Interviewer: How does a nanobody grip a site where a helix rich in alanines and acids lies beside strands with aromatic and greasy side chains? The target is an aminomethyltransferase folate-binding domain-containing protein from Alphaproteobacteria.

Target sequence: MDFVKRDPPRRFTVGAAGQIELSDCGTVRLDADEQVTFHSVSGGTETAFDVTRKSFGYYASNSLNGTLPRQGLRPALCRNEAHGLLYMLFVEKGKEADYAAYLDAEGMVHLGWLDAINAMRFPAQKP

Starting nanobody: DVQLQASGGGSVQAGGSLRLSCVASQNLDSFFWMGWYRQVPGSQRERVALIANDSANYAGSVEGRFTISRDNAKNSIYLQMNNLKPEDSAVYYCRASIMRPYWGQGTQVTVSS

In silico complex, binder last:
């Protein structure tokens, strides 16, 4: 694997009101059967997930109802209501209200938890 | 259709306390999250507090003074407001969210110096 670090990071803005600043820290290049772990510590809590390159594409994460929850993350599906785009987000356990506040600020709707497929709600199309 | 009934507003002096209540027409487990918003005339509604499962999120201006909670048996959420300040004066609205927002009718909170 190869990591092309950008130092200093490139800064740019996103979000519905253009108020979210991000840092582009670089690019990870993976060959087949190579894996990287994304790791974070926030408020003393550790979370992690893995991305694995395969010949057909990627395992974008660990198992959604197995390893990912054991690593402190819960997979959510949500939709931006302004343009209908779908996003998969990994929400830290205990931070569901922070995630809800983010959705509210960004005009997004929680569609369900991907680790609980039987409890997922799919909206009916409405004119 | 979901209906939300807010209550518990009133007048209080600075430093005082109030407890707001919001009763939903259905079980709270049917919502992803609920919360309280407030609005002063001429301004946009601002988020005050949200509750989802066992977690809460607060606006910085109320953190440490306000507490959101829920009681599933009564289909209700609450906002305990302590150490109230004149700038907390507003109409307080409860909100519930699944695929779209549902709003209560609002309850007036007035804090005098």

Designer: It has to cover the nonpolar surface while giving nearby charges suitable partners. All structures and binding outcomes here are computational predictions, not experimental measurements. Numbering runs sequentially along each chain, without an antibody scheme. Mutations are always in the binder, and each trial is compared with the parent sequence, the best design so far.

Interviewer: The first trial makes S to T at position 30, A to G at position 52 and R to L at position 95. What happens?

Designer: The modelled interaction gets much weaker, with no reliable placement. In the parent, A52 in CDR2 rests against target E96 and A97, and R95 in CDR3 forms a salt bridge with target D104. Glycine removes a methyl group and leucine a charge, so either could be costly.

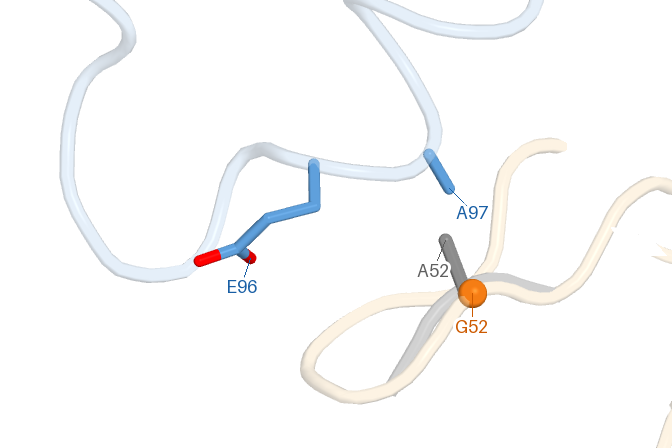
A to G at position 52, overlaid on the parent pose near target E96 and A97, with old side chains gray, new ones orange and target residues blue. Each close-up shows one of several predicted models, with close polar atoms joined by dashes; some don't hold up in repeat predictions, and the text doesn't count them.

Interviewer: What about P to L at position 101, in CDR3?

Designer: It is far less likely to bind, by the model, which finds no settled pose. Binder P101 has no lasting target contact, so contacts don't explain this. Proline restricts the backbone and may support this loop's shape.

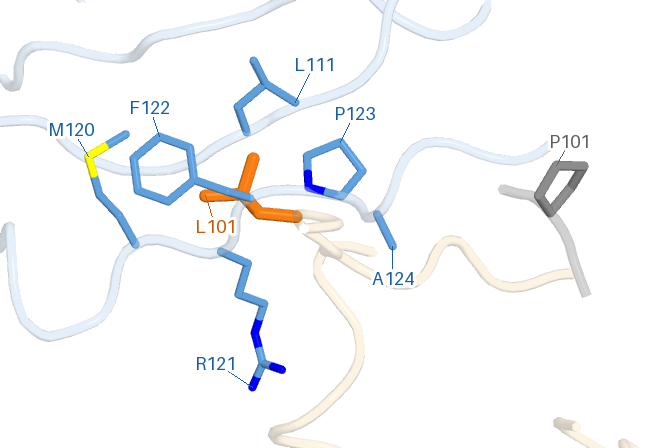
P to L at position 101, overlaid on the parent pose near target L111 and M120 to A124.

Interviewer: And S to V at position 30, in CDR1?

Designer: Predicted binding is about the same. Serine only grazes target R121 and valine makes no regular contact, so little seems at stake. The parent stays.

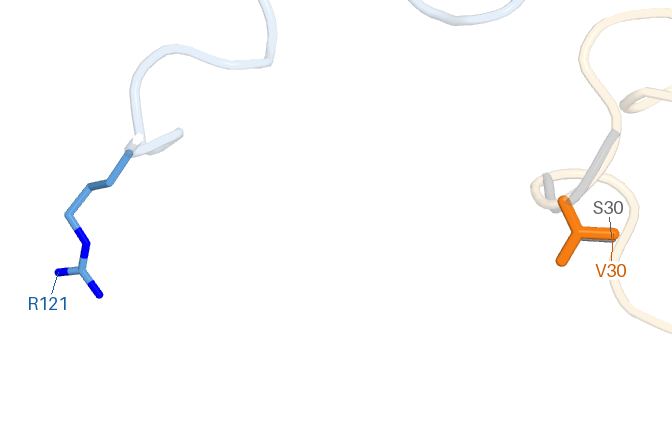
S to V at position 30, with target R121.

Interviewer: Next come S to T at position 30, L to I at position 50 and S to F at position 55.

Designer: Together they weaken the modelled interaction. In CDR2, I50 adds target A97 to leucine's contacts with A100 and A101. But F55, lying against target G94, gives up serine's hydrogen bonds to target E96 and the backbone of A97. Binder R47 also loses its salt bridge with target D104. These polar losses may outweigh the added packing.

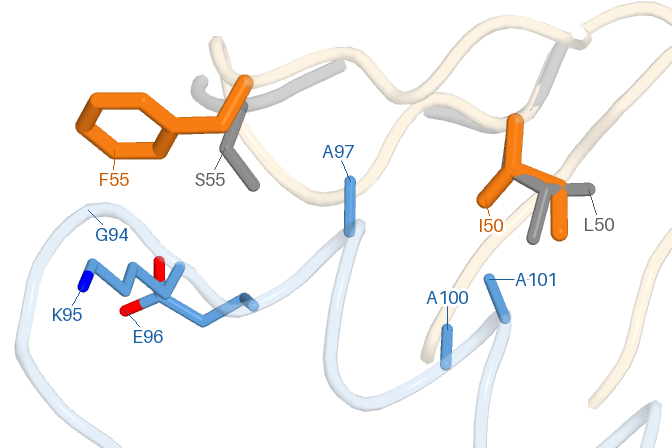
L to I at position 50 and S to F at position 55, with target G94 to A97, A100 and A101.

Interviewer: Take F to H at position 32, L to F at position 50, R to M at position 95 and I to P at position 98.

Designer: Binding becomes much less likely, by the model, and the arrangement is uncertain. F32 in CDR1 normally nestles against target Y99, A100, H110 and W113, where histidine would be more polar. The charge facing target D104 also goes, and proline constrains CDR3, so no single cause stands out.

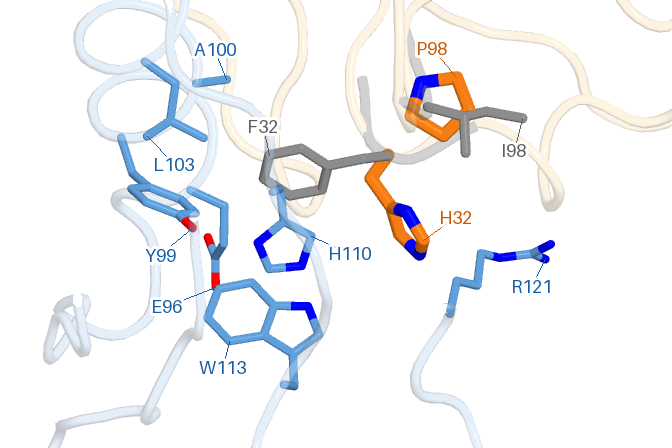
F to H at position 32 and I to P at position 98, overlaid on the parent pose near target Y99, H110, W113 and R121.

Interviewer: What does F to L at position 32 do alone?

Designer: The modelled interaction gets weaker. Leucine keeps target H110 and W113 but loses Y99 and A100. The broad phenyl ring apparently spans strand and helix in a way leucine cannot.

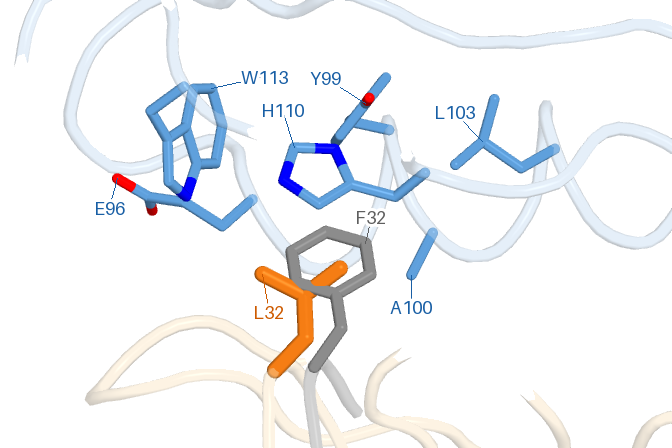
F to L at position 32, with target Y99, A100, H110 and W113.

Interviewer: Suppose we make F to Y at position 32, S to L at position 55, N to D at position 57 and M to Q at position 99?

Designer: Predicted binding falls sharply, leaving no dependable pose. Binder N57 hydrogen-bonds to target D98, which aspartate could repel. Leucine cannot replace the S55 hydroxyl, and tyrosine brings a hydroxyl into snug packing. Any of these might contribute.

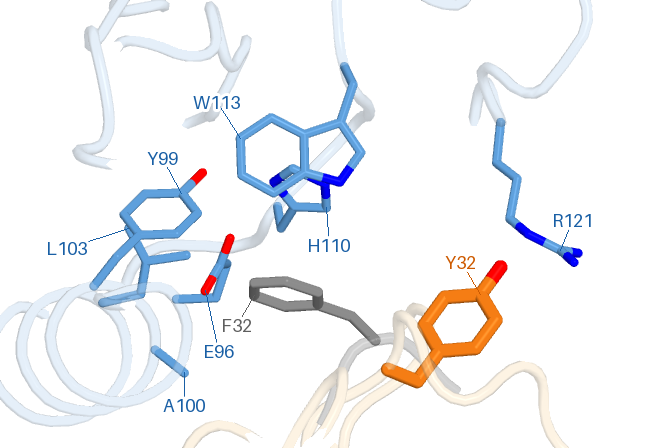
F to Y at position 32, overlaid on the parent pose near target Y99, A100, H110 and W113.

Interviewer: How about S to N at position 30, S to I at position 55 and I to R at position 98?

Designer: This variant is far less likely to bind, by the model, and has no clear docking position. Isoleucine removes the hydrogen-bonding hydroxyl at 55. Binder I98 skims target V109, H110 and R121, so arginine there might meet a like charge.

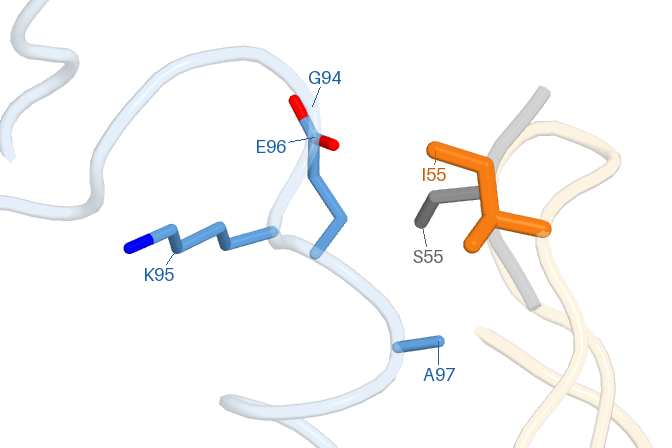
S to I at position 55, with target G94 to A97.

Interviewer: Now F to L at position 32, A to I at position 52 and R to Y at position 95.

Designer: The modelled interaction is much weaker, and its geometry is unresolved. Leucine at 32 is already unfavorable alone. Isoleucine may also crowd the target helix, and tyrosine cannot form a salt bridge with target D104.

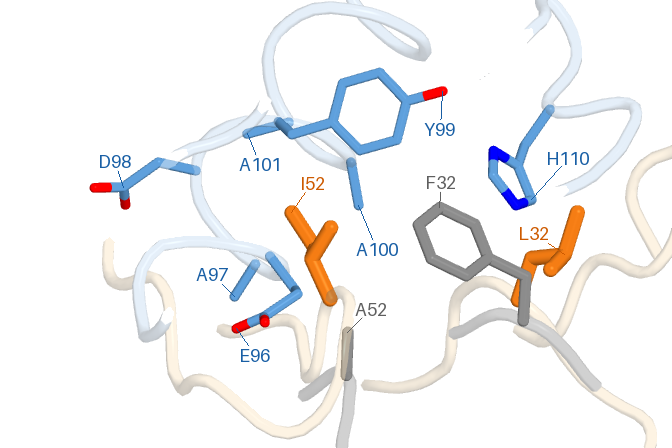
F to L at position 32 and A to I at position 52, overlaid on the parent pose near target E96 to A101 and H110.

Interviewer: And S to M at position 30, S to G at position 55 and R to Y at position 95?

Designer: By the model, binding is much less likely, with no trustworthy pose. The hydroxyl facing target E96 and the charge facing target D104 disappear together, so their effects cannot be separated. The starting design is still the parent.

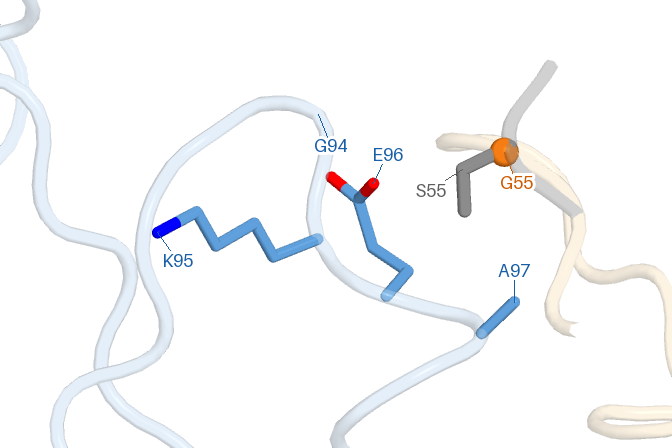
S to G at position 55, overlaid on the parent pose near target G94 to A97.

Interviewer: What follows from F to L at position 31, N to E at position 53 and M to T at position 99?

Designer: The modelled interaction gets stronger, and this becomes the parent sequence. In CDR2, E53 lies against target E96, which asparagine only brushes, and binder S55 gains target G94. In CDR3, T99 keeps target P123 but gives up methionine's contacts with L111 and R121. Neither residue at 31 has a persistent contact. A closer CDR2 fit may help, though no mutation is isolated.

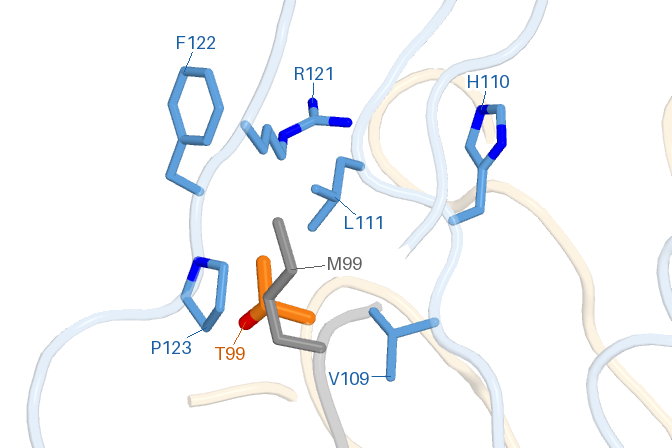
M to T at position 99, with target V109 to L111 and R121 to P123.

Interviewer: What about S to T at position 30 by itself?

Designer: Predicted binding hardly moves, so the parent stays. The backbone of S30 now hydrogen-bonds to target R121. Threonine loses that bond, which suggests it matters little.

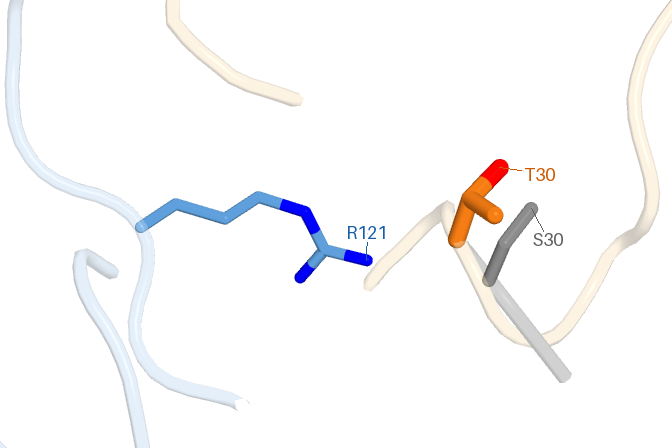
S to T at position 30, with target R121.

Interviewer: Consider L to I at position 50, S to T at position 55, I to D at position 98 and T to Q at position 99.

Designer: The design is more likely to bind, by the model, and all four carry forward. I50 adds target A97. T55 loses the bonds to target E96, but its hydroxyl suits the helix's exposed start, and the bond to the A97 backbone remains. Binder D98 forms a salt bridge with target R121, while Q99 hydrogen-bonds to that arginine's backbone. Isoleucine at 50 also appears in the weaker F55 variant, so it guarantees nothing.

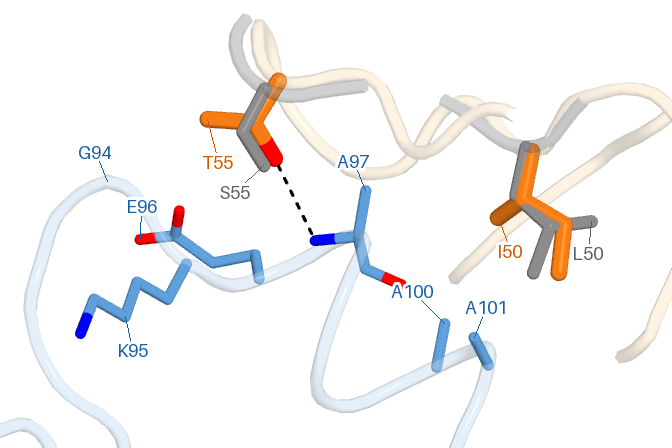
S to T at position 55 and L to I at position 50, with target G94 to A97, A100 and A101.

Interviewer: Then I to L at position 50, R to K at position 95, D to S at position 98 and Q to M at position 99?

Designer: The modelled interaction is essentially unchanged, and the parent is kept. Lysine preserves the salt bridge with target D104. L50 loses target A97 and S98 loses the bridge to target R121, while M99 spreads over target L111 and R121 to P123. That packing may offset the losses.

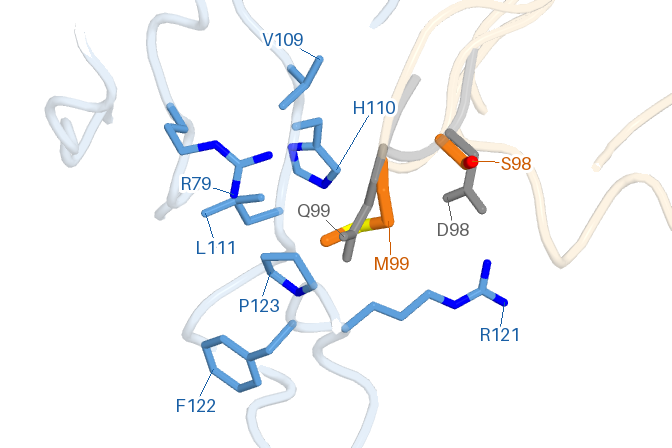
Q to M at position 99 and D to S at position 98, with target V109 to L111 and R121 to P123.

Interviewer: What does P to L at position 101 do in this parent?

Designer: It strengthens the modelled interaction and is carried forward. Leucine reaches target V109, and binder Q99 gains a hydrogen bond to the backbone of target L111, although binder S30 and D98 let go of target R121. The same mutation is very damaging in the starting design, so its value depends on context. Perhaps the altered residues at 98 and 99 let CDR3 settle against the strand.

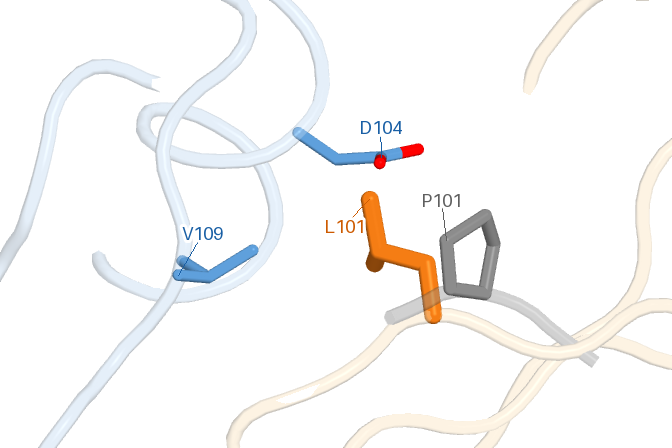
P to L at position 101, with target D104 and V109.

Interviewer: Next are F to Y at position 32, I to K at position 50, N to Q at position 57 and R to L at position 95.

Designer: Predicted binding drops steeply, and no convincing complex emerges. Lysine puts a charge against the target's alanines, while leucine removes the partner of target D104. Glutamine may overshoot target D98, and tyrosine may crowd the aromatic patch. The blame cannot be divided.

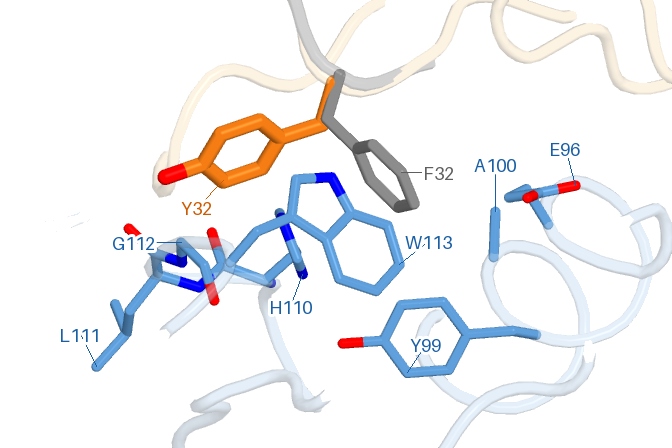
F to Y at position 32, overlaid on the parent pose near target Y99, A100, H110 and W113.

Interviewer: And A to V at position 52?

Designer: It is about as likely to bind, by the model, so alanine stays. Valine touches the same target E96 and A97. Neighboring binder E53 loses its hydrogen bond to target W113 and its packing on E96, though it stays near that like charge. The extra bulk seems tolerated without benefit.

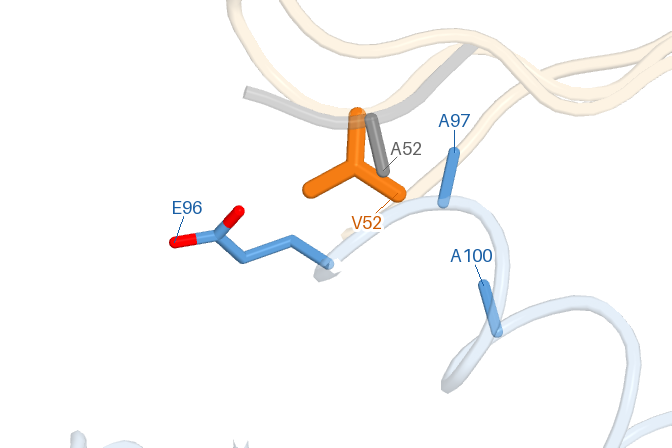
A to V at position 52, with target E96, A97 and A100.

Interviewer: How about A to Q at position 52, D to S at position 98 and Q to P at position 99?

Designer: The modelled interaction weakens. P99 touches target V109 but, having no hydrogen to donate, loses the bond to the backbone of target L111. S98 makes no lasting contact. Q52 keeps alanine's partners, yet binder F32, I50 and E53 each lose packing on the helix, possibly because glutamine's bulk pushes them away.

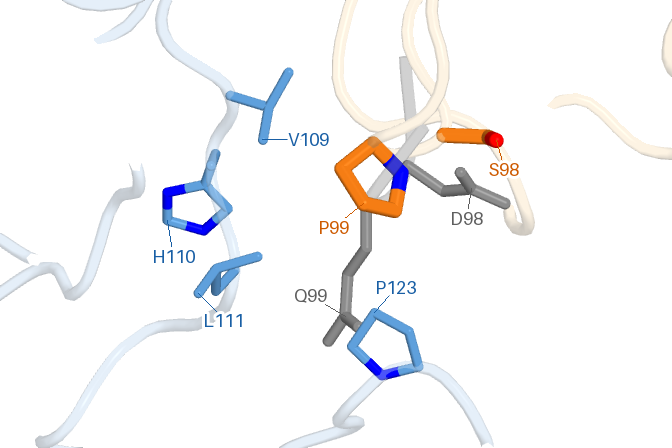
Q to P at position 99 and D to S at position 98, with target V109 to L111 and P123.

Interviewer: Which design comes out best overall?

Designer: The one carrying L31, I50, E53, T55, D98, Q99 and L101. Its modelled interaction is much stronger than the starting design's, and the interface is predicted with confidence.

Final nanobody: DVQLQASGGGSVQAGGSLRLSCVASQNLDSLFWMGWYRQVPGSQRERVAIIAEDTANYAGSVEGRFTISRDNAKNSIYLQMNNLKPEDSAVYYCRASDQRLYWGQGTQVTVSS

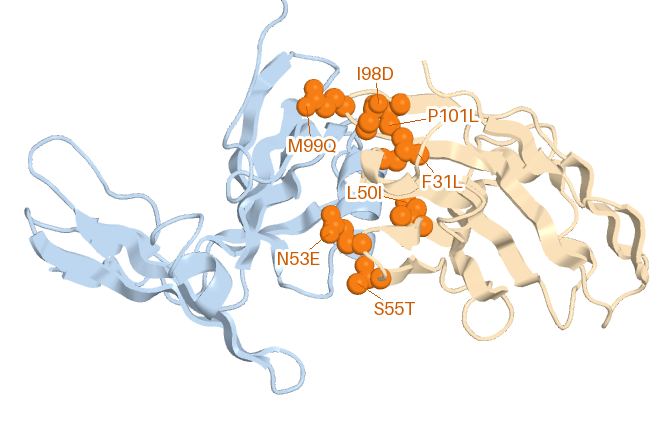
The final complex, with the target pale blue, the binder pale orange and side chains that differ from the start as orange spheres.

Interviewer: What does this target want from a binder?

Designer: The predictions favor phenylalanine at 32, spanning target Y99, A100, H110 and W113, with binder W33 and an aliphatic residue at 50 covering the helix's alanines. They favor a positive charge at 95, joined by binder Y37, facing target D104. CDR2 suits a small residue at 52, a small hydroxyl at 55 and asparagine at 57 for target D98, while binder E53 pairs with target R74 and W113. Along the strand, glutamine at 99 bonds to target L111, and leucine at 101 covers target V109, though it helps only in the later background. Position 30 offers little.

The predictions argue against leucine at 32. They also discourage losing the charge at 95 or the hydroxyl at 55, and putting proline at 98 or 99, although that evidence comes only from combined mutations.